# A minibinder for the tryptophan synthase alpha subunit

The surface this binder covers combines a stretch of helix with a nearby loop and the adjoining strands. It belongs to tryptophan synthase subunit alpha from Providencia, and the sequence here may represent a single domain. The binder is a helical protein of 91 residues.

Target: MKITYRHEENQDIIELAYTILEKDNLRYALESVTRKADVEIKTYGFIFKRTIIIGQPDQIQIAGKALARRYSH

Starting binder: SPELARREREVEQMLRDAKDALERFPRLLRRAGESRSQRRRLKRLLVEAFDDAVAGISRRLSGARAARHAGRIEAARQGLAAAIRLIDAMD

The predicted pose of the binder on its target:
């Protein structure tokens, strides 16, 4: 899985690129993100997936920490 | 309407993604490793992904508009069946 951070003028973005083999582990991490941060989450792709997490910088920082804590494998 | 046009574009992209992924499936199979349990997990995940895609299409379009994509959905279903046969051949 590849994680990318981008800083844009009006929002920050975390992008996750992964395969469906990683889906179950990521699902738990994304549920934690949704509980802890006010962010929008969108998922694209069929087998080769990308998940985009969008929000304000402070919320994206919270989301990034939740991902790091949950998704260590 | 602009909303319906957007939904149609989303469905077209979903079907392209499925077609492209199933055509590239042999490369994913090699990356899934050599264990039988991981290949069985991949099979389950493929079926789930296809079912999710079909459900997503049904949520976005209905009636005659949904019916326009039936051939592409069936072609994707045949691609899924072929992918499953490849996994089974390794076991």
């Amino acid at each position: 899985m590849k994680i990318t951070y981008r800083h844009e003028e009006n929002q920050d973005i975390i992008e996750l690129a992964y395969t469906i083999l990683e889906k179950d582990n990521l699902r738990y991490a994304l549920e934690s993100v949704t509980r802890k941060a006010d962010v929008e989450i969108k998922t694209y792709g069929f087998i080769f997936k990308r998940t985009i997490i969008i929000g304000q910088p402070d919320q994206i920082q919270i989301a990034g920490k939740a991902l790091a804590r949950r998704y260590s494998h | 309407s602009p909303e319906l046009a957007r939904r149609e574009r989303e469905v077209e992209q979903m079907l392209r993604d499925a077609k492209d992924a199933l055509e590239r499936f042999p490369r994913l199979l090699r990356r899934a490793g050599e264990s039988r349990s991981q290949r069985r997990r991949l099979k389950r995940l493929l079926v789930e992904a296809f079912d999710d895609a079909v459900a997503g299409i049904s949520r976005r379009l209905s009636g005659a508009r949904a019916a326009r994509h039936a051939g592409r959905i069936e072609a994707a279903r045949q691609g899924l069946a072929a992918a499953i046969r490849l996994i089974d051949a390794m076991d």

All structures and binding outcomes here come from computation, not experiment. Each round makes substitutions in the parent sequence, the best design up to that point.

## Round 1: A21D

What happens when aspartate replaces binder Ala21 in helix 1?

Prediction: A21D is highly advantageous and is carried forward. The starting binder has no reliable placement, whereas Asp21 rests against target Phe46, Ile47 and Phe48 and hydrogen-bonds to their backbone. Its carboxylate probably anchors the loop by accepting bonds from backbone NH groups.

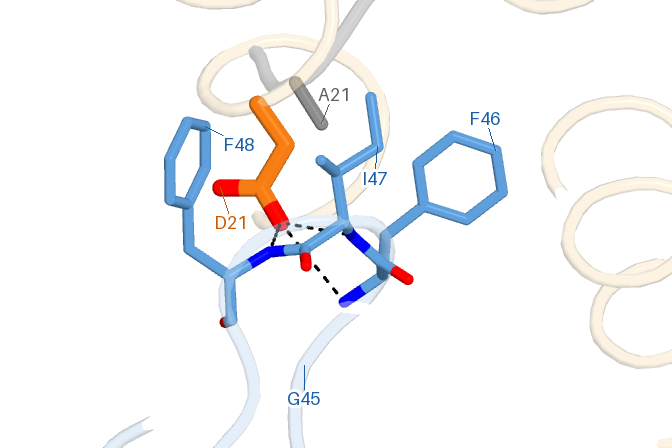
A21D beside target Gly45, Phe46, Ile47 and Phe48, with the old side chain gray, the new one orange and target residues blue. Dashes in these pictures mark polar contacts in a single prediction; the description keeps to bonds found in a majority of the models.

## Round 2: L22Y/R24W

How do two aromatic substitutions in helix 1 fare?

Prediction: The pair is damaging and is dropped. Tyr22 reaches target Ile47 as well as Phe46, and Trp24 lies against target Phe48 as arginine did. Binder Arg41 gains a salt bridge, but it, Phe25 and Phe50 lose packing. The rings may crowd their neighbors, though neither can be blamed alone.

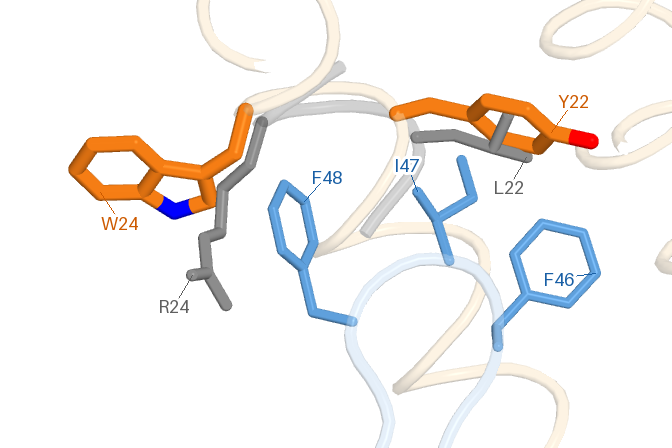
L22Y/R24W near target Phe46, Ile47 and Phe48.

## Round 3: L28R/E48M

What if helix 1 gains a charge while helix 2 loses one?

Prediction: This is severely damaging, and no dependable complex emerges. In the parent sequence, Leu28 grazes a largely nonpolar target patch and Glu48 forms a salt bridge with target Lys23. Burying arginine, losing that bridge, or both could be responsible.

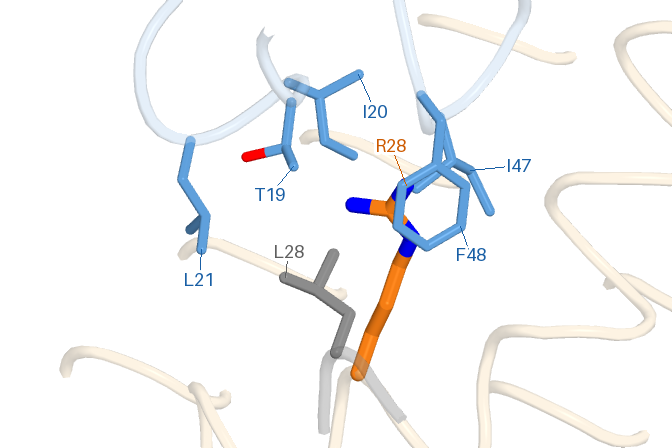
L28R, overlaid on the parent's pose, with target Thr19, Ile20, Leu21, Ile47 and Phe48.

## Round 4: D21G

What follows from removing the side chain of binder Asp21?

Prediction: Glycine is tolerated, but Asp21 stays. Gly21 loses the hydrogen bonds and only brushes target Ile47 and Phe48. The contacts do not explain why it matches aspartate when alanine fares so much worse.

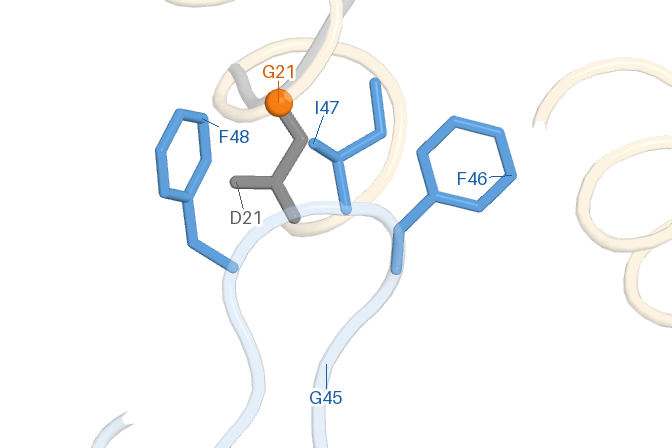
D21G beside target Gly45, Phe46, Ile47 and Phe48.

## Round 5: L45H

How does histidine compare with Leu45 in helix 2?

Prediction: It is damaging, so leucine remains. Leu45 covers target Ile20 and Leu21, while His45 keeps only Ile20. A polar ring probably suits these aliphatic side chains less well, despite added packing from binder Leu28 and Leu42.

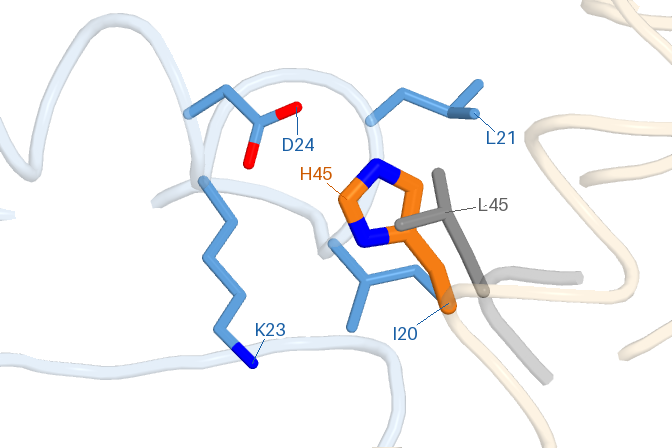
L45H near target Ile20, Leu21, Lys23 and Asp24.

## Round 6: D17N

What does neutralizing Asp17 in helix 1 do?

Prediction: The substitution is damaging and is set aside. Asp17 sits against target Gly45, whereas Asn17 merely skims Gly45 and Phe46. Binder Phe25 also loses target Ile47, although Arg41 and Leu42 gain contacts. Since the two side chains are similar in size, the charge may help position the helix.

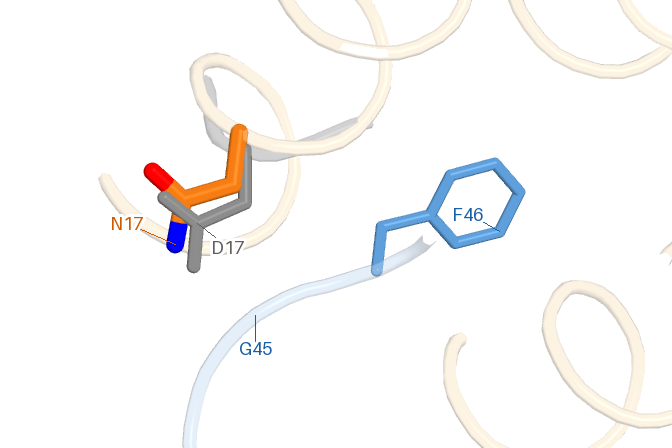
D17N beside target Gly45 and Phe46.

## Round 7: L28W

What if Leu28 in helix 1 becomes tryptophan?

Prediction: Tryptophan is advantageous and joins the parent sequence. Leucine scarcely reaches target Thr19, Leu21, Ile47 and Phe48, but Trp28 settles against all except Ile47. Its broad indole ring appears to fill space that leucine leaves open.

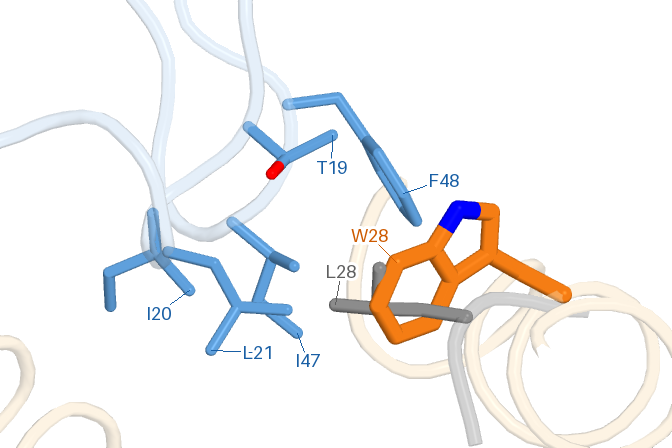
L28W with target Thr19, Ile20, Leu21, Ile47 and Phe48.

## Round 8: D21F/Q38F

How does the binder respond to a new phenylalanine in each of helices 1 and 2?

Prediction: Together they are severely damaging, leaving the binder's placement uncertain. Gln38 has only glancing contact with target Leu21, while Asp21 makes hydrogen bonds that a phenyl ring cannot. D21F is therefore the likelier cause, though it is not tested alone.

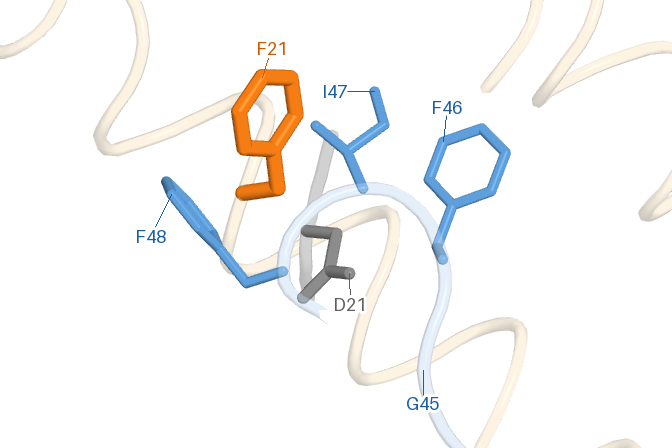
D21F near target Gly45, Phe46, Ile47 and Phe48.

## Round 9: A18M

What comes of lengthening Ala18 in helix 1 to methionine?

Prediction: A18M is tolerated but not adopted. Both residues lean on target Phe46, and the longer chain finds no additional partner.

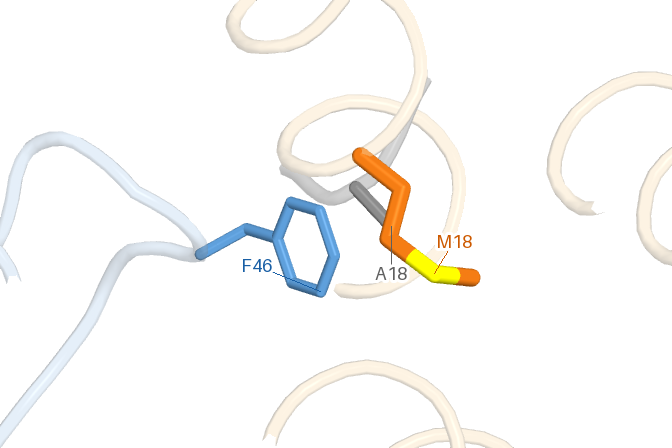
A18M beside target Phe46.

## Round 10: E34L/L80V

What happens with leucine in a binder loop and valine in helix 3?

Prediction: The combination is advantageous, and both are kept. Leu34 packs against target Leu21, which glutamate hardly reaches, and Val80 meets target Phe46, whereas Leu80 has no lasting contact. These nonpolar gains seem to outweigh binder Trp28 losing target Leu21 and binder Phe50 losing target Phe46. Neither substitution can be credited separately.

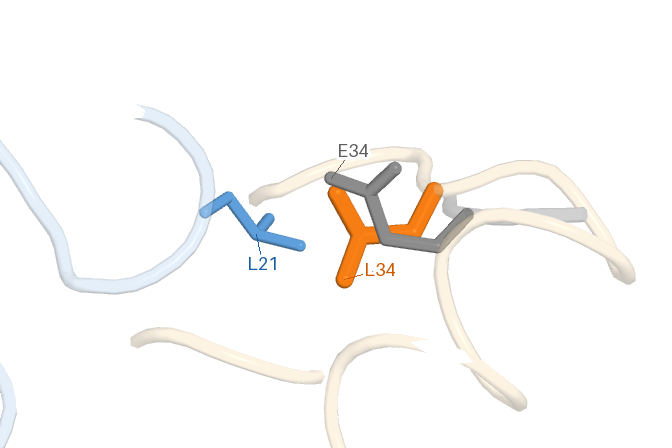
E34L beside target Leu21.

## Round 11: Q38E

Does a negative charge in place of Gln38 in helix 2 matter?

Prediction: The effect is neutral, and glutamine stays. Either residue only grazes target Leu21, suggesting a peripheral position.

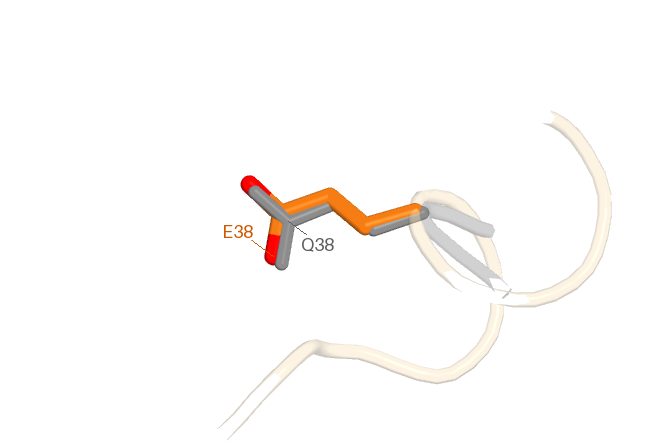
Q38E, with no target residue near enough to draw.

## Round 12: R31E/A64E

What do new glutamates in helices 1 and 3 bring?

Prediction: They are tolerated, with no gain to carry forward. Neither position consistently touches the target before or after, which probably explains the indifference to charge.

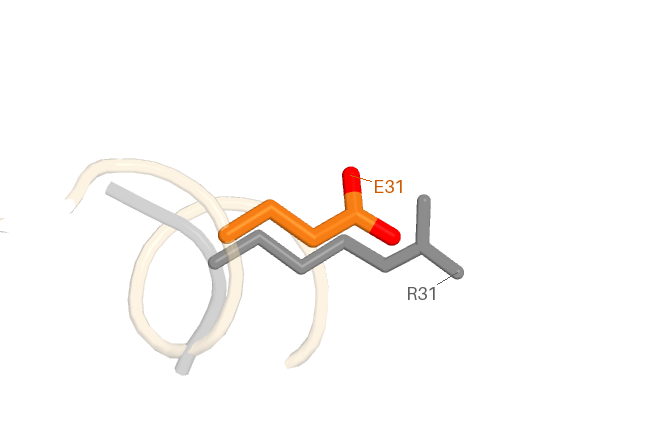
R31E, with no target residue in drawing range.

## Round 13: D21W

How does tryptophan fare at binder position 21?

Prediction: D21W is damaging and is discarded. The ring still lies against target Phe46, Ile47 and Phe48, but the backbone hydrogen bonds vanish. Other contacts shuffle, with binder Leu42 and Leu46 both leaving target Ile20, so the bulk may shift the binder.

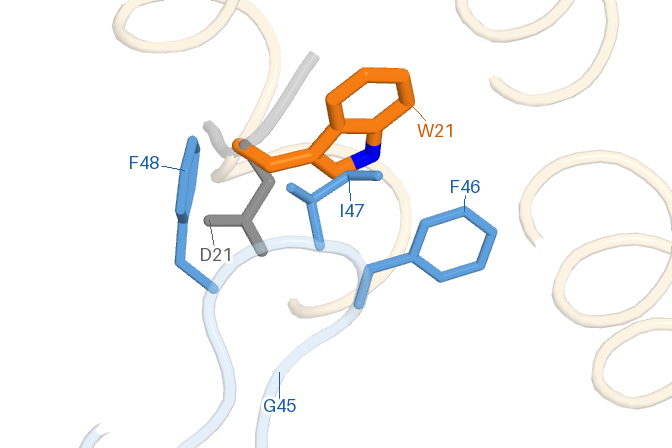
D21W with target Gly45, Phe46, Ile47 and Phe48.

## Round 14: R41I

What if isoleucine replaces Arg41 in helix 2?

Prediction: The swap is tolerated, though arginine is retained. Arg41 packs against target Leu21 and hydrogen-bonds to its backbone, while Ile41 barely reaches it. Those contacts appear dispensable.

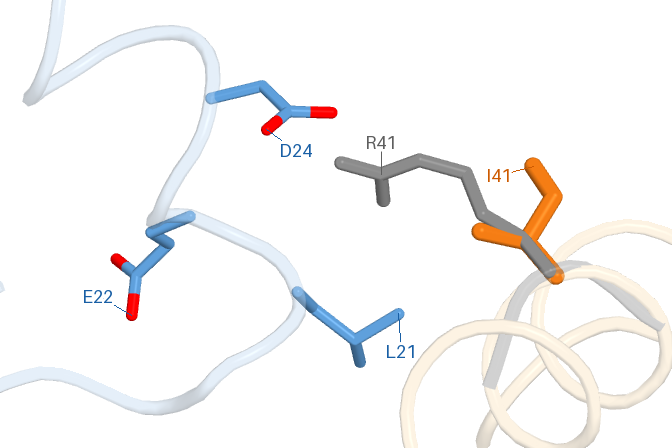
R41I near target Leu21, Glu22 and Asp24.

## Round 15: A49N

What does an amide do in place of Ala49 in helix 2?

Prediction: It is neutral, leaving the parent sequence unchanged. Asn49 keeps alanine's contact with target Phe46 and adds a hydrogen bond to its backbone. Binder Glu48 loses its salt bridge to target Lys23, so gain and loss may cancel.

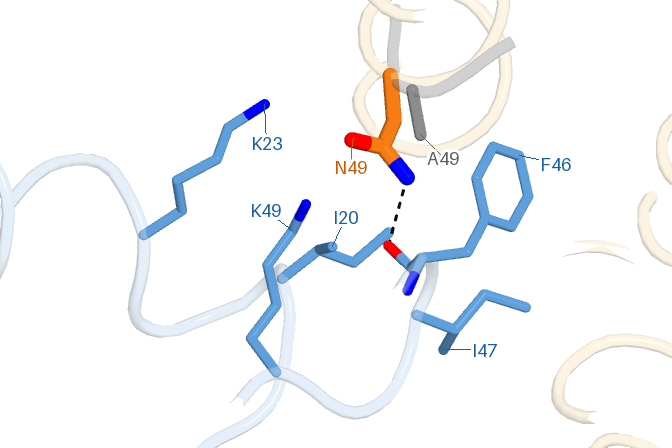
A49N with target Ile20, Lys23, Phe46, Ile47 and Lys49.

## Round 16: D21M

How does flexible methionine compare with binder Asp21?

Prediction: Methionine is severely damaging and is rejected. It touches target Gly45 through Phe48 without hydrogen bonding, and although binder Arg41 and Phe50 gain contacts, Ala18, Leu42 and Leu46 lose some. Like alanine and tryptophan, it may shield polar backbone from water while offering no partner, a cost glycine could avoid.

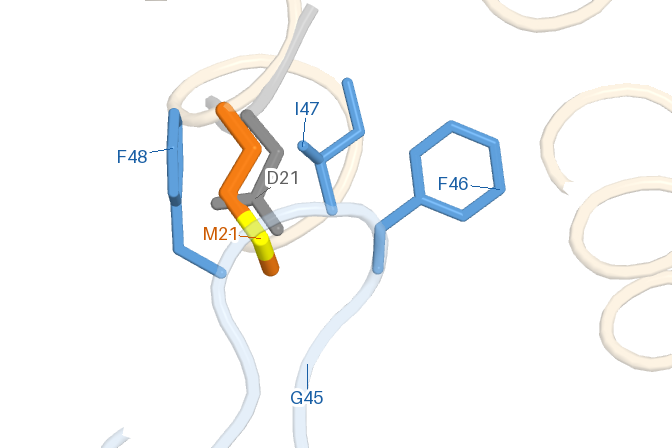
D21M beside target Gly45, Phe46, Ile47 and Phe48.

## Round 17: R40S/V47P

What follows when serine and proline enter helix 2?

Prediction: The pair is tolerated but not kept. Neither position engages the target steadily in either design. Proline usually strains a helix, so this result offers little assurance about folding.

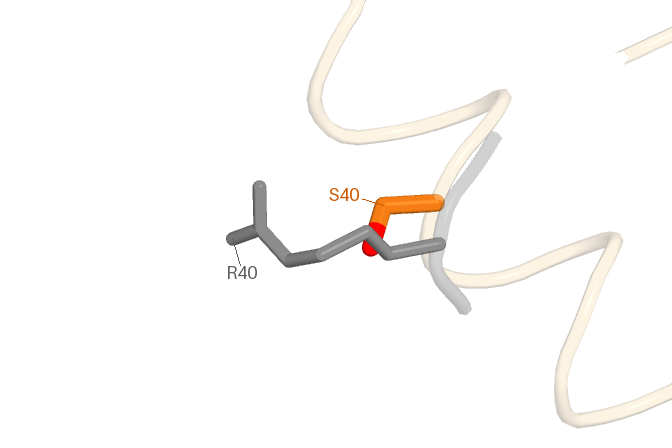
R40S, with no target residue close enough to show.

## Round 18: A49E

What if binder Ala49 becomes glutamate?

Prediction: Glutamate is tolerated, and alanine remains. Glu49 keeps the contact with target Phe46, adds Ile20, and forms salt bridges with target Lys23 and Lys49. Binder Glu48 loses its own bridge to Lys23, which may offset the gains.

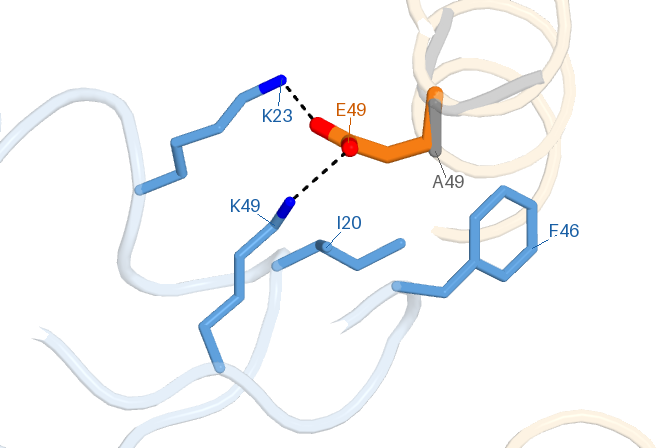
A49E near target Ile20, Lys23, Phe46 and Lys49.

## A21D/L28W/E34L/L80V

The best design carries these four substitutions. It has a confidently modelled interface and is predicted to bind far better than the starting binder.

Final binder: SPELARREREVEQMLRDAKDDLERFPRWLRRAGLSRSQRRRLKRLLVEAFDDAVAGISRRLSGARAARHAGRIEAARQGVAAAIRLIDAMD

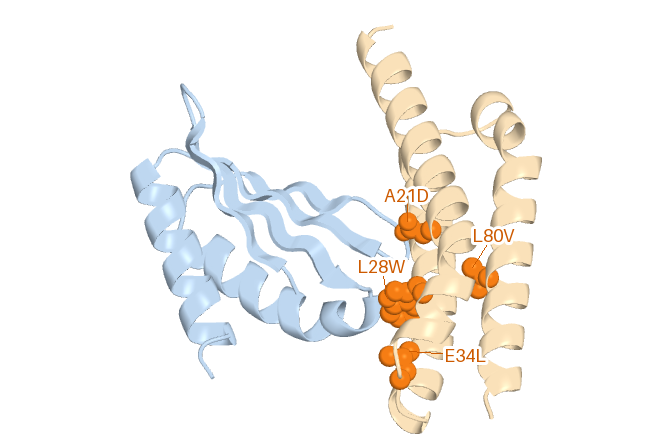
The final complex, with the target pale blue, the binder pale orange and the side chains of A21D/L28W/E34L/L80V as orange spheres.

## What this target wants from a binder

The predictions favor two aspartates on helix 1: Asp21 facing the backbone of target Phe46 to Phe48, and Asp17 beside target Gly45. Glycine is tolerated at binder position 21, but alanine, methionine and tryptophan are disfavored there, as is asparagine at 17.

Around this polar center, they favor nonpolar packing. Binder Trp28 covers target Thr19 and Phe48, and binder Leu45 covers target Ile20 and Leu21. Binder Leu34 and Val80, favored as a pair, meet target Leu21 and Phe46 respectively. Histidine at binder position 45 is best avoided, along with L22Y/R24W, L28R/E48M and D21F/Q38F.

Binder positions 18, 38, 41 and 49 accept the single substitutions tried without predicted benefit, even where these add a hydrogen bond or salt bridge.